Shaping a nanobody against an L7Ae-family ribosomal protein

The target is a bacterial ribosomal protein of the L7Ae/L30e/S12e/Gadd45 family. Its site combines two helices, part of a strand and nearby loops, with both charged and hydrophobic side chains.

Target sequence: MLKPLGIANSARKLVSGTDFVVDAIRSNKAKLVFLANDASDNTKKKVRDKASFYGVEIIEDFDTNSLSKEIGKKNIKAIAIIDQGFANMFKK

Starting nanobody: QVQLVESGGGLVQAGDSLRLSCAASGRTSSLRAMAWFRQAPGKEREFVAAITLRLERTYYADSVRGRFTISKDNAKNTVNLRMNSLKSEDTAIYYCAATTKAYYSGLSEPDFYDYWGQGTQVTVSS

This is the structural model for those sequences.
């Protein structure tokens, strides 16, 4: 399930970190967002409100450790895929 | 701001198939997911299926998994529910619902949805 996320990271087709993800949503660069299901209520609200307003889908199936490990980082609460082709790998 | 209209209900026999449609109109660009709920006489409204409108990810209640298919018509703001192998316990008023939330942790809860249709009756006779 998460392997396309690691590939998108290697191809430099995602951004990670809550503030960078929010910026990508606001600028219409984010095509799909991953939000850690164990993120704080404040972090969830921040990302959810922006994603809902700008029409960017959020996947909340994974925790901080799973998301962070897949992209070789630590303590990542949010990731935005910025390439439509990689985002489409999560359809259906 | 958004109107949802269900169609396709009717009287069928057990084992038959039926296709419901839900057409969305108005300010539909705000919608993020659509769902079907149903309510049998004397029972609470229960979740049937949902679909996300951009990635078309699908979710089903256990009671309908494998028999019902939710899908989106990309050419229209329409969501369909194909119901195969219908049983008498599928008899209910079926409601279309829509949410503006981009996250899906509450898809099975009626309070998650912002807009509701008026419902269409499905009756499955033995």
């Amino acid at each position: 399930m998460l392997k396309p996320l690691g590939i998108a990271n290697s191809a430099r087709k995602l951004v990670s970190g809550t503030d960078f993800v929010v910026d990508a949503i606001r600028s219409n660069k984010a095509k799909l967002v991953f939000l850690a299901n164990d993120a704080s209520d404040n972090t969830k609200k921040k990302v959810r409100d922006k994603a809902s307003f700008y029409g960017v889908e959020i996947i909340e199936d994974f925790d901080t450790n799973s998301l962070s490990k897949e992209i070789g980082k630590k303590n990542i609460k949010a990731i935005a895929i910025i390439d439509q082709g990689f985002a489409n790998m999560f359809k259906k | 701001q958004v109107q949802l209209v269900e169609s396709g209900g009717g009287l069928v026999q057990a084992g038959d198939s039926l296709r419901l449609s839900c057409a969305a109109s108005g300010r539909t660009s705000s919608l993020r997911a659509m769902a079907w709920f149903r309510q049998a006489p004397g029972k609470e409204r229960e979740f049937v299926a949902a679909i996300t409108l951009r990635l078309e990810r699908t979710y089903y209640a256990d009671s309908v998994r494998g028999r019902f298919t939710i899908s989106k018509d990309n050419a229209k703001n329409t969501v369909n529910l194909r119901m195969n192998s219908l049983k008498s316990e599928d008899t209910a008023i079926y409601y279309c619902a829509a949410t503006t939330k981009a996250y899906y942790s509450g898809l099975s809860e009626p309070d998650f949805y912002d807009y509701w249709g008026q419902g269409t009756q499905v009756t499955v006779s033995s």

Numbering runs sequentially along each chain, not by an antibody scheme. All structures and binding outcomes here are predicted, and none is measured.

At the start, the binder's CDR1 reaches target S52 and G55. CDR2 lies against target L32, E57, D61 and residues F90 to K92, while CDR3 meets target R48, A51, S52 and I58.

The first design changes Y to F at position 104 and L to V at 107, both in CDR3. Y104 grazes target I58, and L107 makes no lasting contact. Predicted affinity rises. F104 rests against target E57, V107 stays clear, and binder R57 loses a hydrogen bond to the target's F90 backbone. Dropping the hydroxyl may let the ring settle, though neither mutation is tested alone. Both are kept.

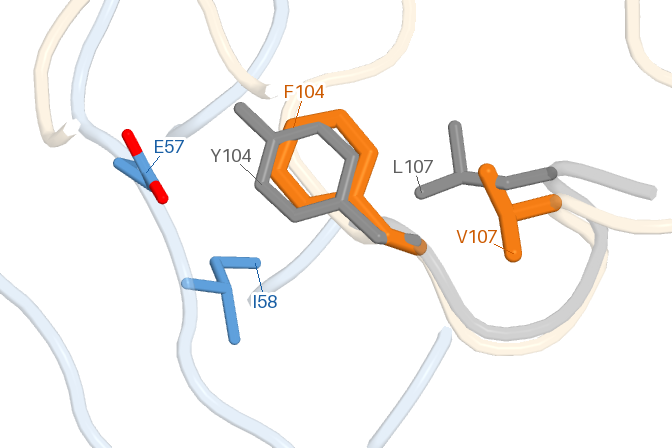
Y to F at 104 and L to V at 107 near target E57 and I58, with old side chains gray, new ones orange and target residues blue. Dashes in these pictures mark polar contacts in a single prediction; the description keeps to bonds found in a majority of the models.

Next come R to D at position 54 in CDR2 and F to K at 104. R54 hydrogen-bonds to target Q84 and the G55 backbone, while F104 leans on target E57. Computed binding goes down sharply, and no reliable complex emerges. An aspartate near target E57 may be repelled, but the lysine could also be responsible.

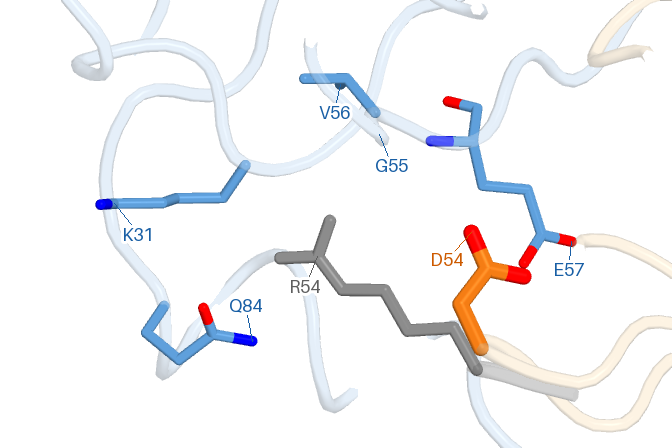
R to D at 54, laid onto the earlier pose, near target G55, E57 and Q84.

The same two positions change again, R to K at 54 and F to L at 104, along with L to Y at 55 in CDR2. L55 sits against target L32, E57, F90 and K91. The modelled interaction gets stronger, making this the best design so far. Y55 hydrogen-bonds to target Q84 and the K31 backbone, and extends its nonpolar contact to target K31 and A87. K54 only brushes the target, and L104 loses steady contact. Tyrosine's ring and polar tip plausibly suit this mixed patch, but the three mutations share the credit.

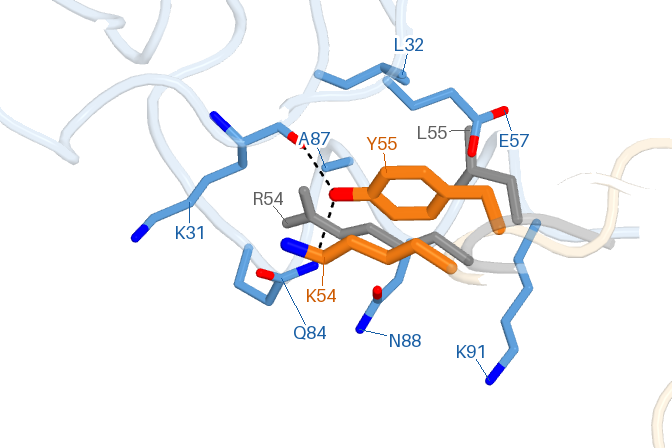
L to Y at 55 and R to K at 54 beside target K31, L32, E57 and Q84.

Another design takes R to Q at position 32 in CDR1, R to H at 57 in CDR2 and A to S at 102 in CDR3. R32 hydrogen-bonds to the target's S52 backbone, R57 forms a salt bridge with target D61, and A102 nestles against target A51, S52 and I58. Predicted affinity falls steeply, leaving no dependable pose. Shorter replacements may miss the arginines' partners, and serine may fit the alanine's niche poorly.

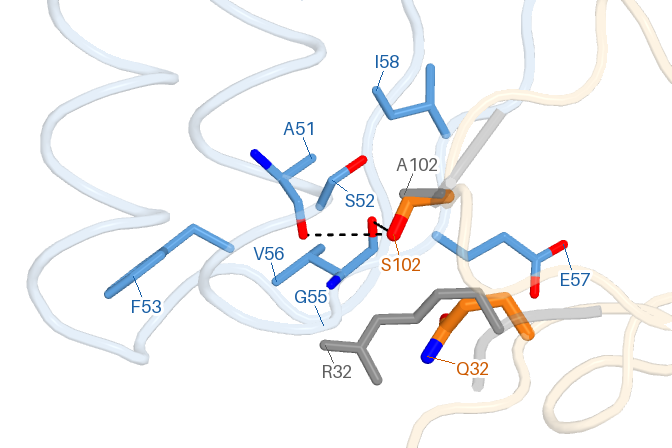
A to S at 102 and R to Q at 32 near target A51, S52, G55 and I58.

Now take Y to V at position 55, E to A at 56 in CDR2 and Y to I at 103 in CDR3. Y55 has the contacts just described, E56 skims target K91 and K92, and Y103 lies against target R48, I58 and E60. The modelled interaction gets much weaker, and the binder cannot be placed with confidence. Losing both rings probably leaves too much surface uncovered.

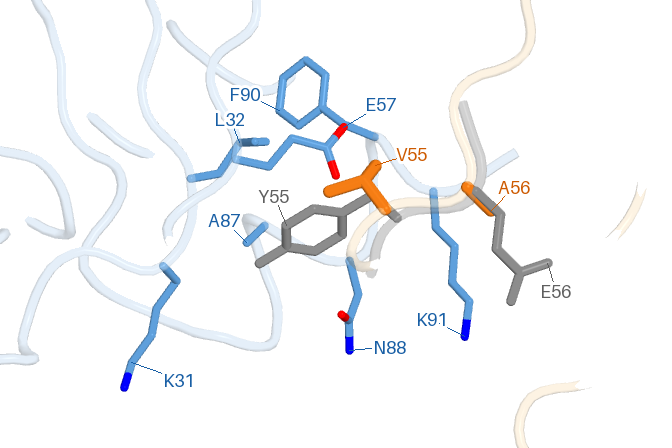
Y to V at 55 and E to A at 56, laid onto the earlier pose, near target K31, L32, E57 and K91.

R to K at position 57 is paired with Y to V at 103. R57 touches target I59 as well as D61, and Y103 covers target R48, I58 and E60. Computed binding goes down a long way, with no trustworthy pose. Lysine keeps the charge but has less reach, and valine is far smaller than tyrosine, so either could matter.

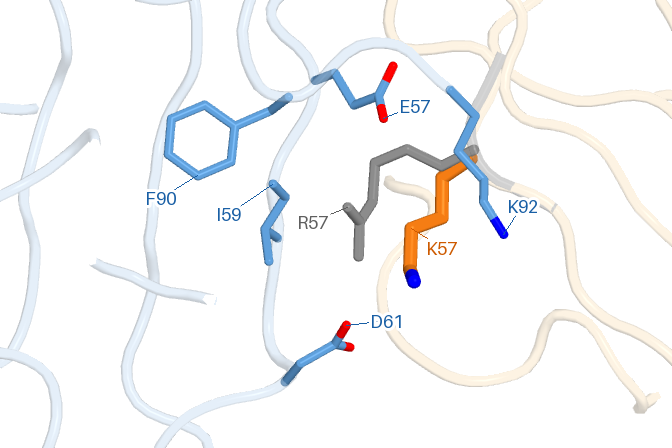
R to K at 57, laid onto the earlier pose, near target I59 and D61.

The following design has A to G at position 33 in CDR1 and Y to L at 55. A33 has no regular partner, whereas Y55 reaches target K31 and Q84. Predicted affinity holds about level, and the best design so far stands. L55 loses those partners but still contacts target L32, E57 and K91, and binder R32 gains a hydrogen bond to the target's F53 backbone. Tyrosine's extra bonds therefore seem dispensable here, unless the glycine compensates.

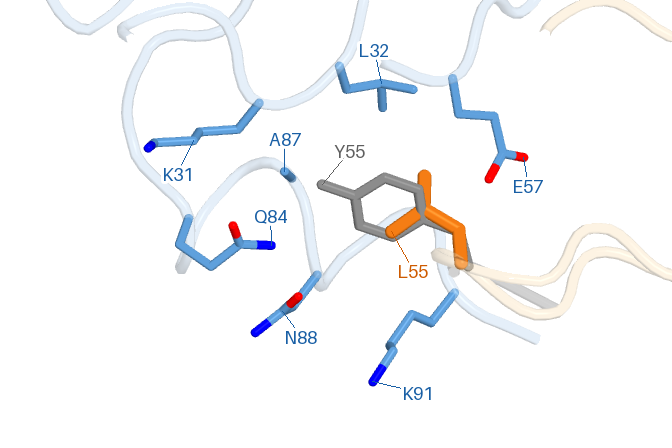
Y to L at 55 among target K31, L32, E57, Q84 and K91.

Two charges are reversed with R to E at position 32 and E to R at 56. R32 meets target S52 and G55, and E56 lies near target K91 and K92. The modelled interaction gets weaker. E32 still touches target G55 but loses the hydrogen bond, and R56 brings positive charge close to target K91. Both effects probably cost something, despite a new bond from binder K54 to target Q84.

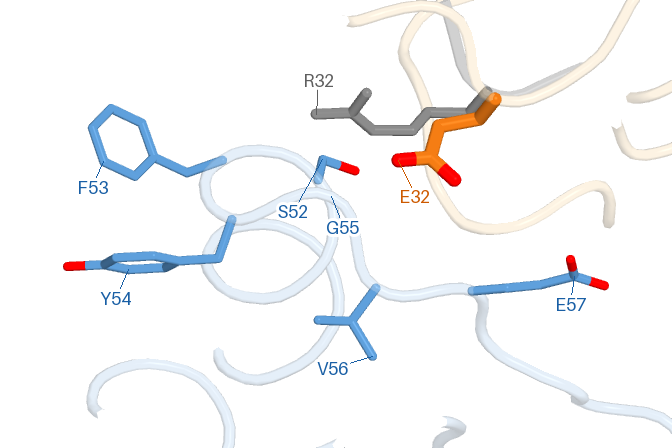
R to E at 32 near target S52, F53 and G55.

Consider Y to F at position 55 with Y to N at 103. Y55's contacts include hydrogen bonds to target K31 and Q84, and Y103 rests on target R48, I58 and E60. Predicted affinity falls heavily, and no convincing complex forms. Since leucine can be tolerated at 55 without a hydroxyl, losing the ring at 103 is the likelier cause.

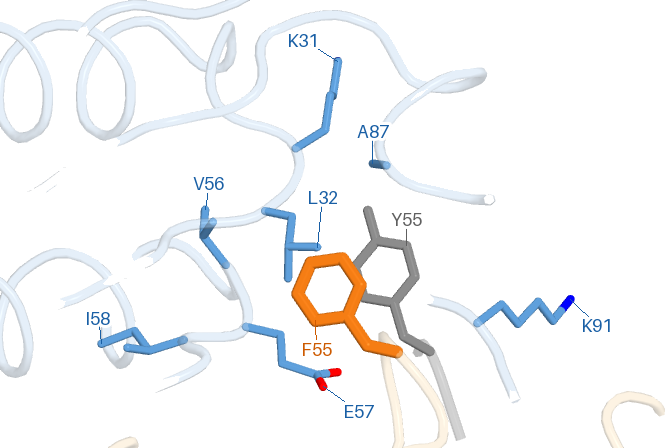
Y to F at 55, laid onto the earlier pose, near target K31, L32, E57 and K91.

Y to W at position 55 is tried alone, replacing the tyrosine that spans target K31, L32, E57 and Q84. Computed binding goes down markedly. W55 keeps much of the nonpolar contact and reaches target N88, but loses hydrogen bonds to target K31, Q84 and K92. Binder A102 also slips off target I58. The double ring may be too bulky to seat properly.

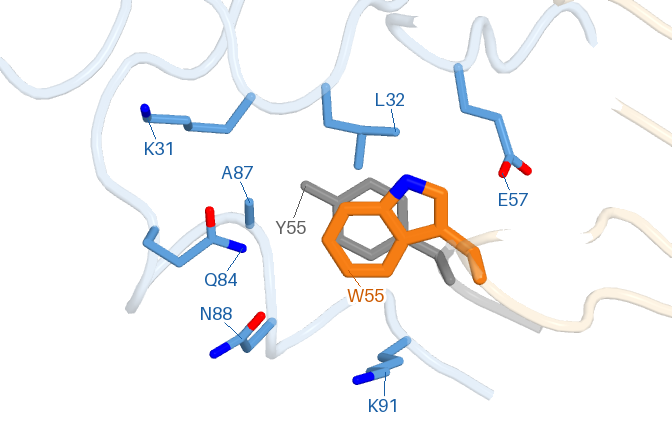
Y to W at 55 among target K31, L32, E57, Q84 and N88.

K to R at position 54 comes with A to S at 102 and S to R at 108 in CDR3. K54 lightly touches target E57, Q84 and K91, A102 sits against target A51, S52 and I58, and S108 has no steady partner. The modelled interaction gets far weaker, with no credible pose. Earlier designs accommodate R54, so suspicion falls on R108 or on S102, which has now featured in two large losses.

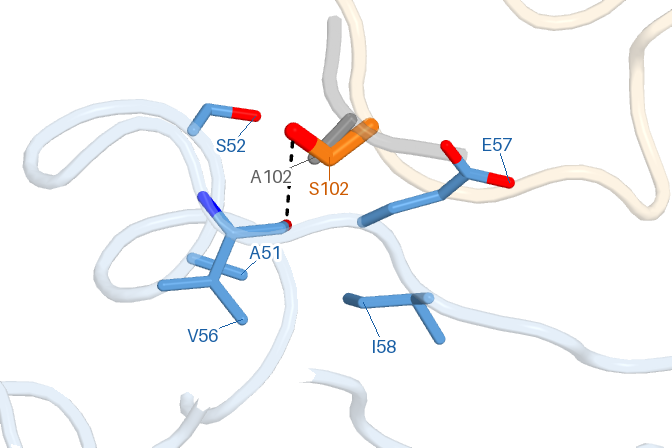
A to S at 102 near target A51, S52 and I58.

The next mutation is Y to M at position 59 in CDR2, where the tyrosine just grazes target D61. Computed binding goes up, and M59 joins the best design so far. The methionine makes no persistent contact, and binder A102 loses its nonpolar contact with target I58. The contacts do not explain this gain.

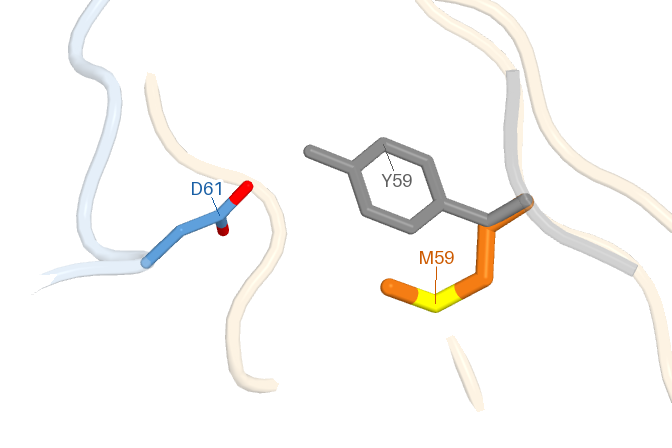
Y to M at 59 near target D61.

Y to W at position 103 replaces the ring lying on target R48, I58 and E60. Predicted affinity is essentially unchanged, so tyrosine stays. W103 touches the same residues, suggesting that this patch accepts either large aromatic side chain.

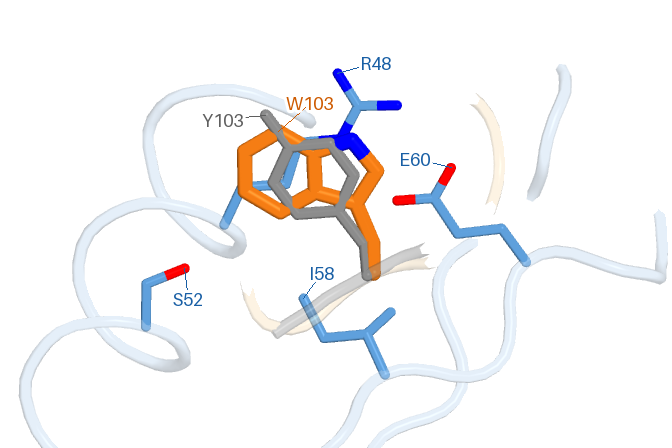
Y to W at 103 against target R48, I58 and E60.

Y to L at position 55 returns, with S to Y at 108 and P to E at 110 in CDR3. Y55 holds its broad patch, while S108 and P110 make no stable contact. Computed binding goes down substantially. L55 retains only target L32 and E57, and neither Y108 nor E110 finds a partner. Because leucine was tolerated before, the CDR3 mutations may be disturbing the loop's shape.

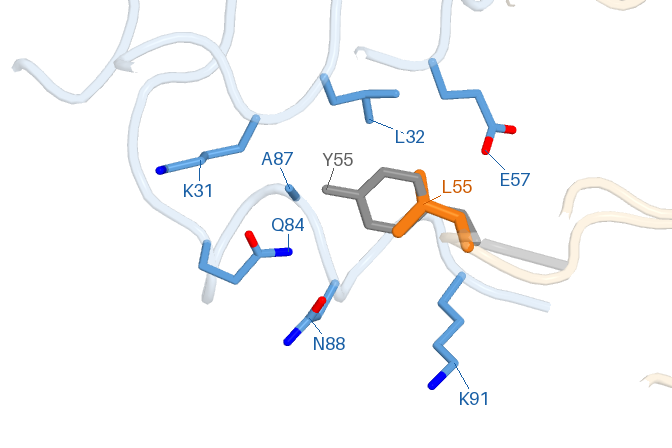
Y to L at 55 near target K31, L32, E57 and K91.

Y to L at position 55 is also combined with T to R at 52 in CDR2. T52 touches and hydrogen-bonds to target E57, which Y55 also contacts. Predicted affinity falls drastically, and the pose becomes unreliable. Although arginine complements glutamate in charge, it may be too long for the space threonine occupies.

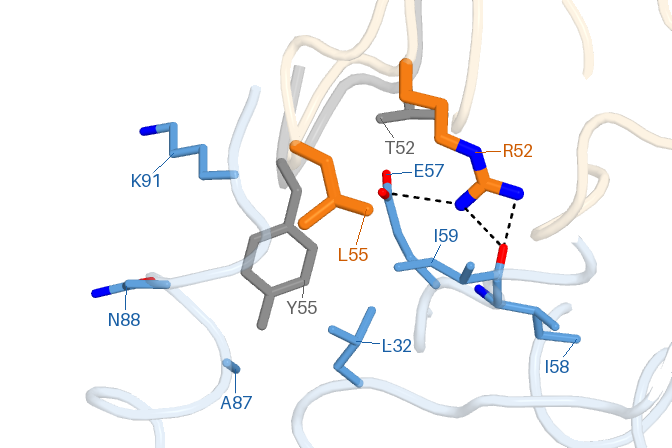
Y to L at 55 and T to R at 52 near target L32, E57 and I59.

S to Y at position 105 in CDR3 replaces a serine that hydrogen-bonds to target R48 and E60. The modelled interaction gets much weaker. Y105 leans on target R48 but makes neither bond, and a new salt bridge from binder E56 to target K91 does not compensate. A small hydroxyl side chain apparently fits these charged residues better than a ring.

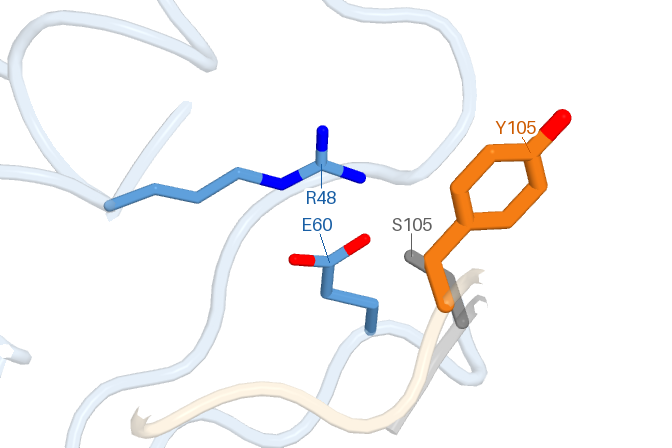
S to Y at 105 beside target R48 and E60.

The best design overall carries K54, Y55, M59, L104 and V107. Its modelled interface is confident, and its predicted affinity is far above that of the start.

Final sequence: QVQLVESGGGLVQAGDSLRLSCAASGRTSSLRAMAWFRQAPGKEREFVAAITLKYERTMYADSVRGRFTISKDNAKNTVNLRMNSLKSEDTAIYYCAATTKAYLSGVSEPDFYDYWGQGTQVTVSS

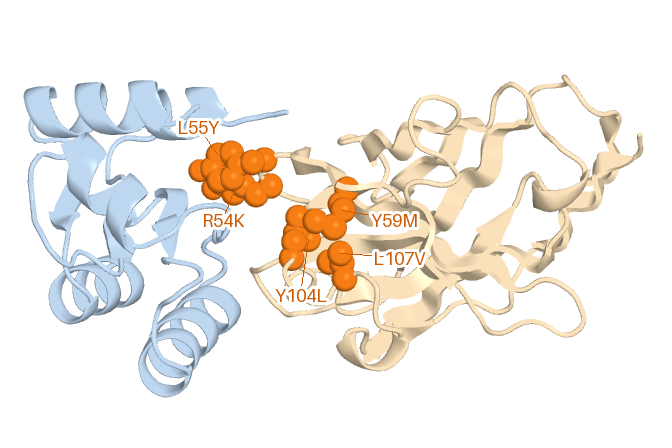
The whole final complex, with the target pale blue, the binder pale orange and side chains that differ from the start as orange spheres.

The predictions favor a binder that grips this target mainly through CDR2 and CDR3. At binder position 55, tyrosine covers the patch around target L32, E57 and K91, and leucine can sometimes substitute. Position 103 appears to need a large aromatic against target R48, I58 and E60. Small side chains suit the close contacts: binder T52 at target E57, A102 at target A51 and S52, and S105 at target R48 and E60. Binder R32 and R57 supply reach to the target's S52 backbone and D61, and methionine is preferred to tyrosine at binder position 59.

The clearest things to avoid are tryptophan at binder position 55 and tyrosine at 105. Combined mutations also argue, less directly, against shrinking 103, enlarging 52 or 102, replacing R32 or R57, and placing positive charge next to target K91 at position 56.